# Minibinder edits against a VapC family toxin

The target is a VapC family toxin from a type II toxin-antitoxin system of an Elusimicrobiota bacterium. The site spans helices bearing leucines and charged residues, plus a neighboring loop containing tryptophans.

Target sequence: MTVYLESSALLRRLLGEAGTIDGWGDWRRCYTSEITVVESLRAFDRLRLQGKLEDAEVSLMRKSLKRALESIGLIALNPAVLNRASQAFPTVVGTLDAIHLASVLMYADKRKVQPVFLTHDVRLGIAAQALGLEVRGLARDVLH

Starting 66-residue minibinder: MTKEEAIKEARAFLRVGYLDEEQKARLRALIAEYEAAGDDPEKVARIIAKQERLEEEFRRNMFRPQ

Predicted structure:
Amino acid sequence: MTVYLESSALLRRLLGEAGTIDGWGDWRRCYTSEITVVESLRAFDRLRLQGKLEDAEVSLMRKSLKRALESIGLIALNPAVLNRASQAFPTVVGTLDAIHLASVLMYADKRKVQPVFLTHDVRLGIAAQALGLEVRGLARDVLH
Amino acid sequence: MTKEEAIKEARAFLRVGYLDEEQKARLRALIAEYEAAGDDPEKVARIIAKQERLEEEFRRNMFRPQ
């Protein structure tokens, strides 16, 4: 099984929040966007500024992210991905969501695989489902 | 890495929380080793090395199925 690990799913696991992906790590290949690295580091900095992470905890999160990225394939944020992210989607999505969807769709097409899209973001998950992706990490009442 | 920095890192692991209860218990026992060692530089160095191996095990296992 190939999975696409979207930022919210990675961050919930790193931060030890409840309700992480069922069957975490039970995959052969894991991919994410290069933008996920930026999103994660921005999240750690935001939590530090909000007083929710101390400096030692930010340092630990950065070490943990670095180690996690050794097990995750990075999909380049290149002009082709950016162009696809600029095109139409079946539901309302933000710019970062569009980048994730463009990245996974182009990877799936290029590699001839059907990755499972792992996210806790409901809007992004609905958009991914509408694009024909299997989605995991949403509350069951949202998934039909 | 100093003893004080190492203890702060160990406590950060306990608070951040991607560890299970068994992993947390192992880390709490290691923190107690620092207290027993006091300022003995050889004992402290050995505990730091043990902590580094343990923390790398925790990071490595973050992506493994349970």

All structures and outcomes here are computed from models of the interface, and none is measured. Each design is built on, and compared with, the best so far, called the incumbent.

## E22D + R59F

The modeled complex suggests that E22D + R59F greatly tightens binding. In the binder's third helix, Phe59 keeps the arginine's contacts with target Lys63, Ser64 and Arg67 and adds Leu60. The ring probably suits this leucine and the long side-chain stems nearby, while removing a positive charge beside two others. Binder position 22 has no steady contact before or after. Both edits carry forward.

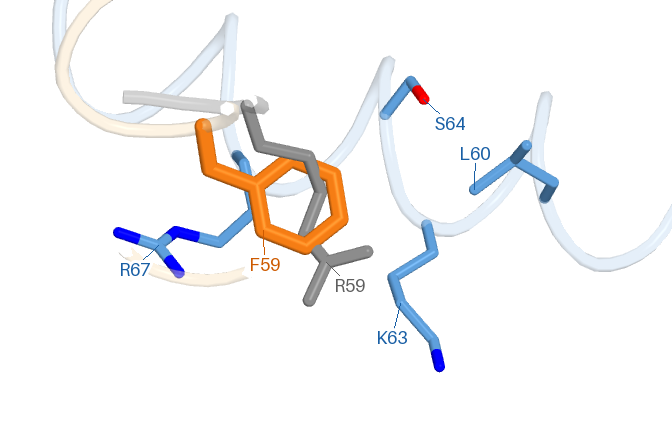
R59F by target Leu60, Lys63, Ser64 and Arg67, with the old side chain gray, the new orange and target residues blue. Dashes in these pictures mark polar contacts in a single prediction; the text counts only contacts that most of the models share.

## E56L + F63E

For E56L + F63E, predicted binding is much weaker. Binder Phe63, in the tail loop, lies against target Leu5, Trp24, Trp27, Ala68, Ser71 and Ile72. Glutamate gives up this largely nonpolar patch and sits near the like charge of target Glu70. Binder Leu56 also forfeits the glutamate's salt bridge to target Arg67.

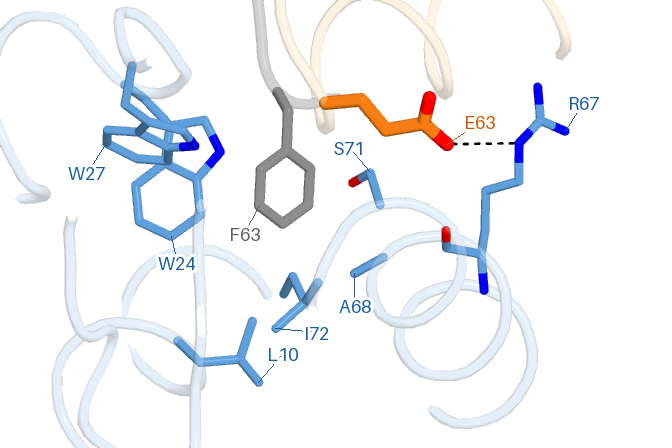
F63E with target Trp24, Trp27, Ala68 and Ile72.

## E9V + F13S + F63Y + P65S

After E9V + F13S + F63Y + P65S, the binder is expected to hold on far more loosely. No reliable placement emerges, so the new contacts are unknown. The edits disturb the salt bridge from binder Glu9 to target Lys63, Phe13's contact with target Leu60, and the tail's anchors.

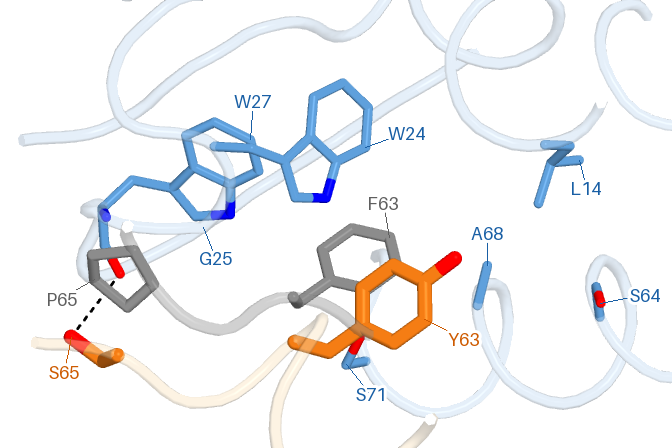
F63Y + P65S with target Trp24, Gly25, Trp27 and Ser71.

## Y18W + F63Y

Y18W + F63Y is a heavy loser for predicted binding. Binder Trp18, in the loop after the first helix, keeps the tyrosine's contacts with target Arg13, Leu14 and Ser64. Of the phenylalanine's partners, binder Tyr63 retains only Ser71, suggesting that a hydroxyl suits the nonpolar patch poorly.

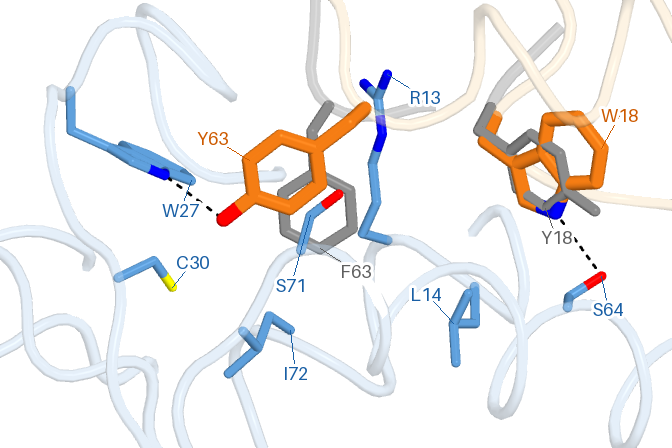
Y18W + F63Y with target Arg13, Leu14, Ser64 and Ser71.

## Y18W + E56Q

Modeling suggests that Y18W + E56Q loosens binding. Binder Trp18 still hydrogen-bonds to target Ser64 but leaves Arg13. Binder Gln56, being uncharged, only grazes target Arg67 where glutamate forms a salt bridge. Either loss could matter.

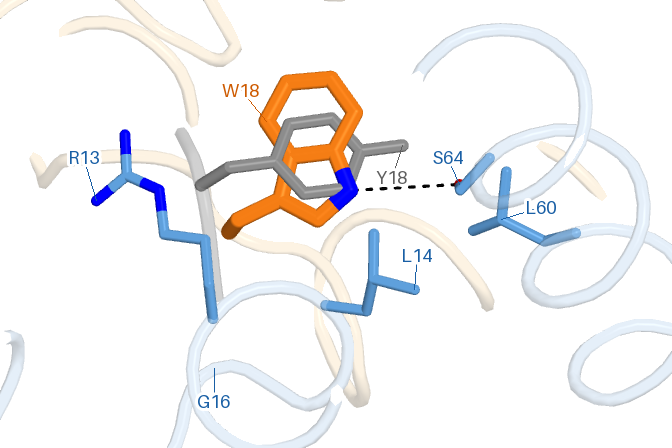
Y18W with target Arg13, Leu14 and Ser64.

## V16D + E56V

With V16D + E56V, the computed binding call is much weaker, and the complex has no dependable arrangement. Binder Val16 rests against target Leu60 and Met61, a greasy setting likely to disfavor aspartate. Valine at binder position 56 cannot form the salt bridge.

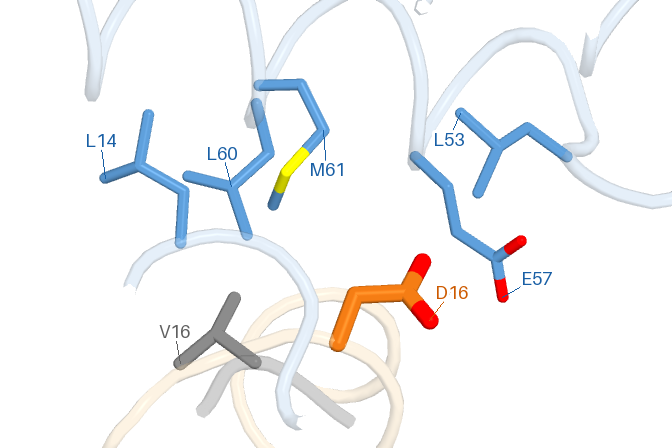
V16D, laid onto the earlier design's pose, with target Leu60 and Met61.

## Y18D + E56S

After Y18D + E56S, the modeled grip is far looser. Binder Asp18 gains a salt bridge to target Arg13 but abandons Leu14 and Ser64. Binder Ser56 reduces the salt bridge with target Arg67 to a hydrogen bond. The new polar links apparently fail to repay these losses.

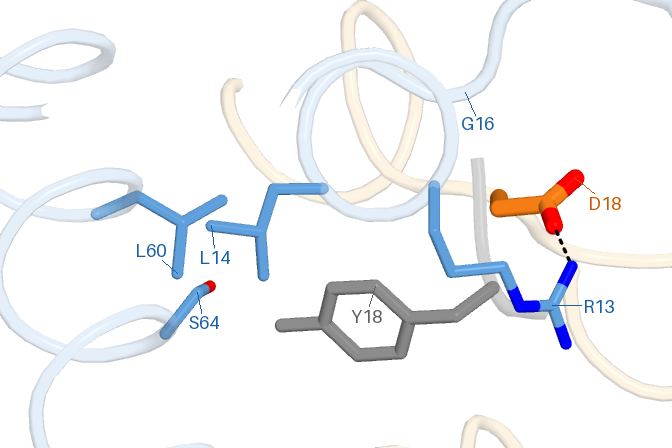
Y18D with target Arg13, Leu14, Gly16 and Ser64.

## K8I + F59W

K8I + F59W counts as a loser for predicted binding. Binder position 8 only brushes target Ala56 either way. Binder Trp59 gains a hydrogen bond to target Ser64 but loses Leu60, hinting that the larger ring fits less well.

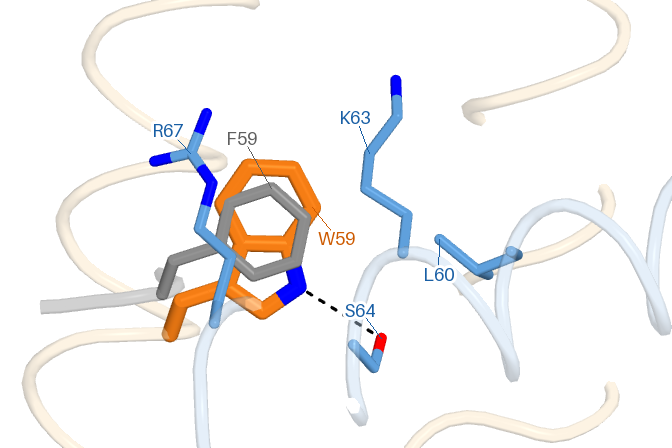
F59W with target Leu60, Lys63, Ser64 and Arg67.

## F59W + M62F

The model suggests that F59W + M62F loosens binding greatly. This time binder Trp59 keeps target Leu60. Binder Phe62 preserves the methionine's backbone hydrogen bonds to target Arg13 and Trp24, leaves Arg67 and reaches Leu10 and Leu14. Meanwhile binder Tyr18 loses target Leu14 and its hydrogen bond to Ser64, so the added bulk may displace it.

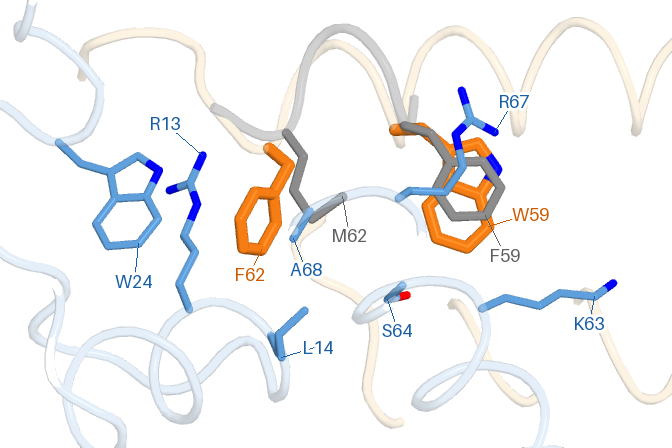
F59W + M62F with target Leu14, Trp24, Ser64 and Arg67.

## A12V + F63M

For A12V + F63M, predicted binding improves. Binder Val12, in the first helix, adds target Ala56 to the alanine's contacts with Glu57 and Leu60. Binder Met63 drops target Leu5 and Trp27 but keeps Trp24, Ala68, Ser71 and Ile72, so a flexible nonpolar chain seems sufficient. Elsewhere, binder Arg15 gains a salt bridge to target Glu54, while Glu9 loses its own. Both edits enter the incumbent.

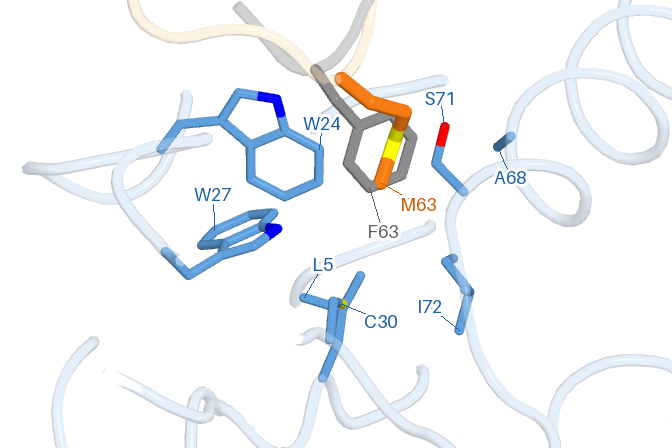
F63M with target Trp24, Ala68, Ser71 and Ile72.

## F13Y + Y18M + F59W + R60E

After F13Y + Y18M + F59W + R60E, the binder is predicted to hold far less tightly. Binder Tyr13 and Trp59 keep target Leu60, and binder position 60 remains peripheral. Binder Met18 only skims the tyrosine's site, losing the hydrogen bond to target Ser64. Neighboring Gly17 also loses its backbone bond to target Leu14, making this loop the likeliest cause.

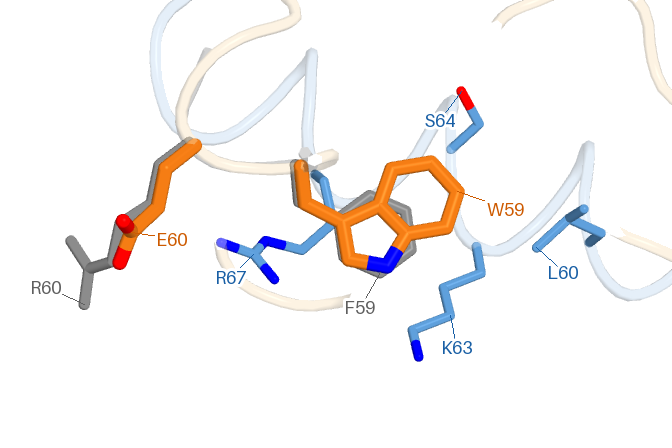
F59W + R60E with target Leu60, Lys63, Ser64 and Arg67.

## F13P + Y18M + E56Q + F59L

F13P + Y18M + E56Q + F59L loses badly on predicted binding. Binder Met18 lacks the hydrogen bond to target Ser64, Gln56 leaves target Arg67, and Leu59 makes only glancing contacts. Binder Pro13 still meets target Leu60 but may distort its own helix.

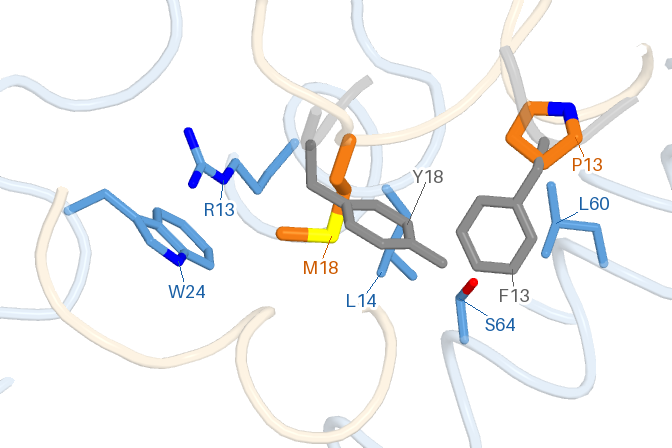
F13P + Y18M with target Arg13, Leu14, Leu60 and Ser64.

## V12P + G17K + E56D + F59L

The prediction is that V12P + G17K + E56D + F59L sharply loosens binding. The binder's position is uncertain, so contacts cannot explain the result. Proline may disrupt the first helix, and replacing glycine may strain the loop that bonds to target Leu14.

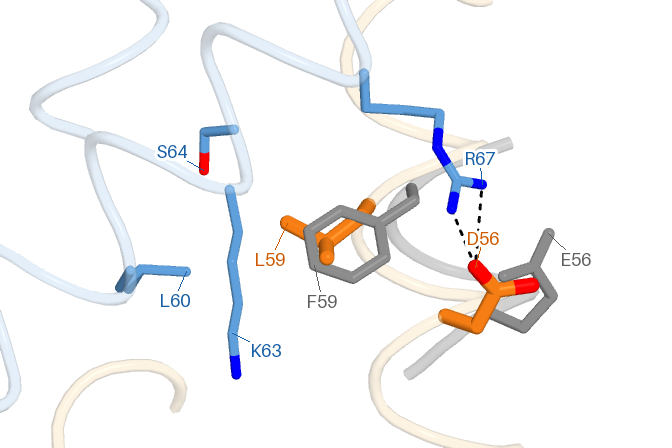
E56D + F59L with target Leu60, Lys63, Ser64 and Arg67.

## Y18N + M62Q

For Y18N + M62Q, the computed call is much weaker binding. Binder Asn18 hydrogen-bonds to the backbone of target Arg13 but leaves Leu14 and Ser64. Binder Gln62 gains hydrogen bonds to target Ser64 while losing Arg67 and Ala68. Polar bonds seem a poor substitute for nonpolar coverage here.

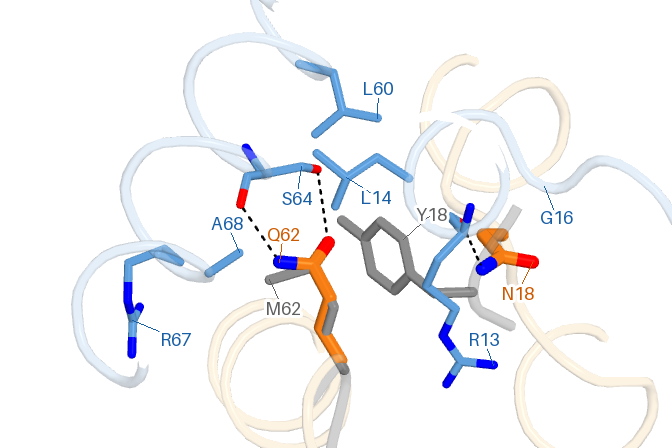
Y18N + M62Q with target Arg13, Leu14, Ser64 and Ala68.

## V12F + Y18I

After V12F + Y18I, the expected hold is far looser. Binder Phe12 reaches target Leu53 and Met61, but binder Arg15 loses target Glu54 and Glu57, perhaps through crowding. Of the tyrosine's partners, binder Ile18 keeps only Arg13.

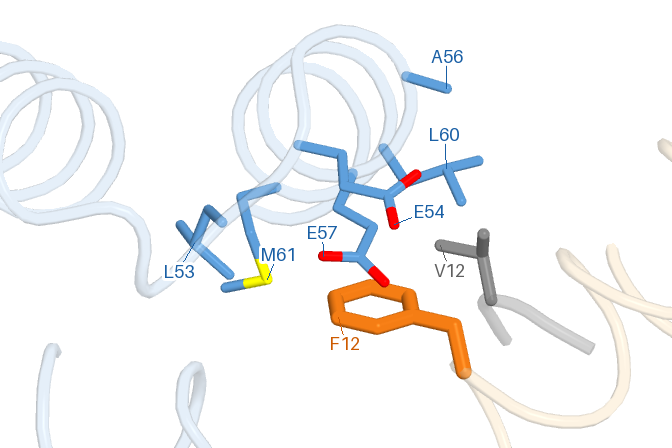
V12F with target Leu53, Glu57, Leu60 and Met61.

## F59M + M62E + R64A + P65E

F59M + M62E + R64A + P65E is a major loser for modeled binding, with no trustworthy docking. The edits remove the binder's ring beside target Leu60, its methionine against Ala68 and its proline against Gly25 and Asp26. The two new negative charges probably suit those last two spots poorly.

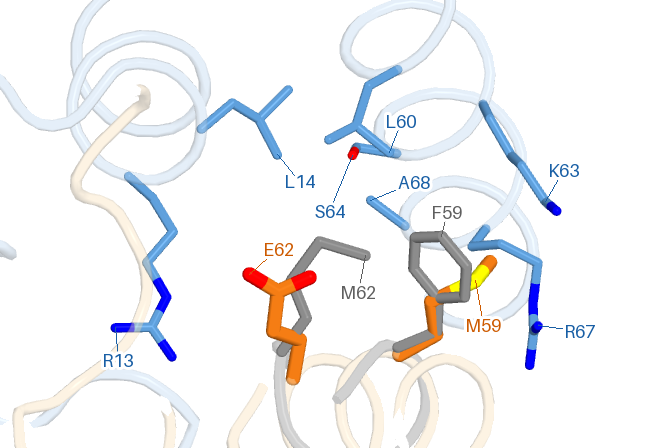
F59M + M62E, laid onto the earlier design's pose, with target Leu60, Arg67 and Ala68.

## K8A + V12A + V16A + R64K

The modeled complex suggests that K8A + V12A + V16A + R64K tightens binding. Binder Ala12 keeps the valine's contacts, Ala16 touches target Leu60 and Met61 more lightly, and binder positions 8 and 64 stay marginal. Binder Glu9 regains its salt bridge to target Lys63, while Arg15 loses target Glu54. Smaller side chains may seat the helix better, though the contacts do not clearly explain the gain. All four edits are kept.

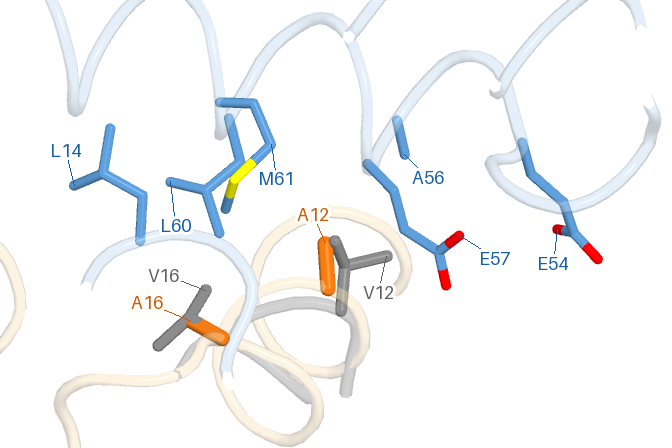
V12A + V16A with target Ala56, Glu57, Leu60 and Met61.

## The resulting design

This last design is the best overall, with a confidently modeled interface and far better predicted binding than the start. Its net edits are K8A + V16A + E22D + R59F + F63M + R64K.

Final sequence: MTKEEAIAEARAFLRAGYLDEDQKARLRALIAEYEAAGDDPEKVARIIAKQERLEEEFFRNMMKPQ

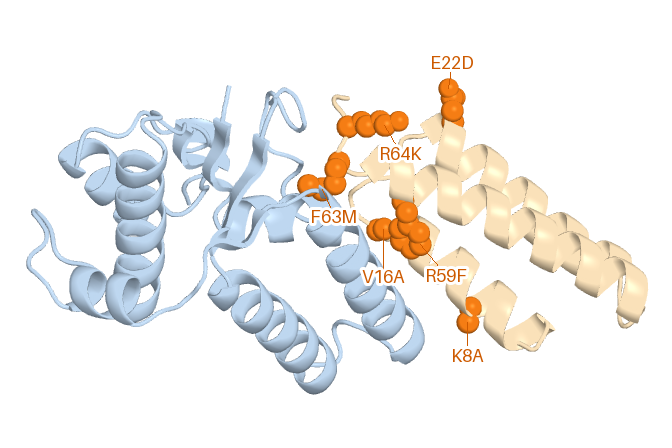
The final complex, with the target pale blue, the binder pale orange and side chains differing from the start as orange spheres.

## What this target wants

Every design combines edits, so individual preferences are inferences. The predictions favor a nonpolar core: binder Phe13 and Phe59 against target Leu60, Met62 against Ala68, and methionine or phenylalanine at binder position 63 against target Trp24 and Ile72. Small nonpolar residues suit binder positions 12 and 16.

Around that core, they favor binder Tyr18 hydrogen-bonded to target Ser64, Gly17 bonded to the backbone of target Leu14, and salt bridges from binder Glu56, Glu9 and Arg15 to target Arg67, Lys63 and Glu57, respectively. Every design replacing Tyr18 or Glu56 is predicted to bind worse.

The predictions disfavor charged or polar side chains at binder positions 16, 62 and 63, prolines in the first helix, and extra bulk at 12, 59 or 62, even when it brings new contacts.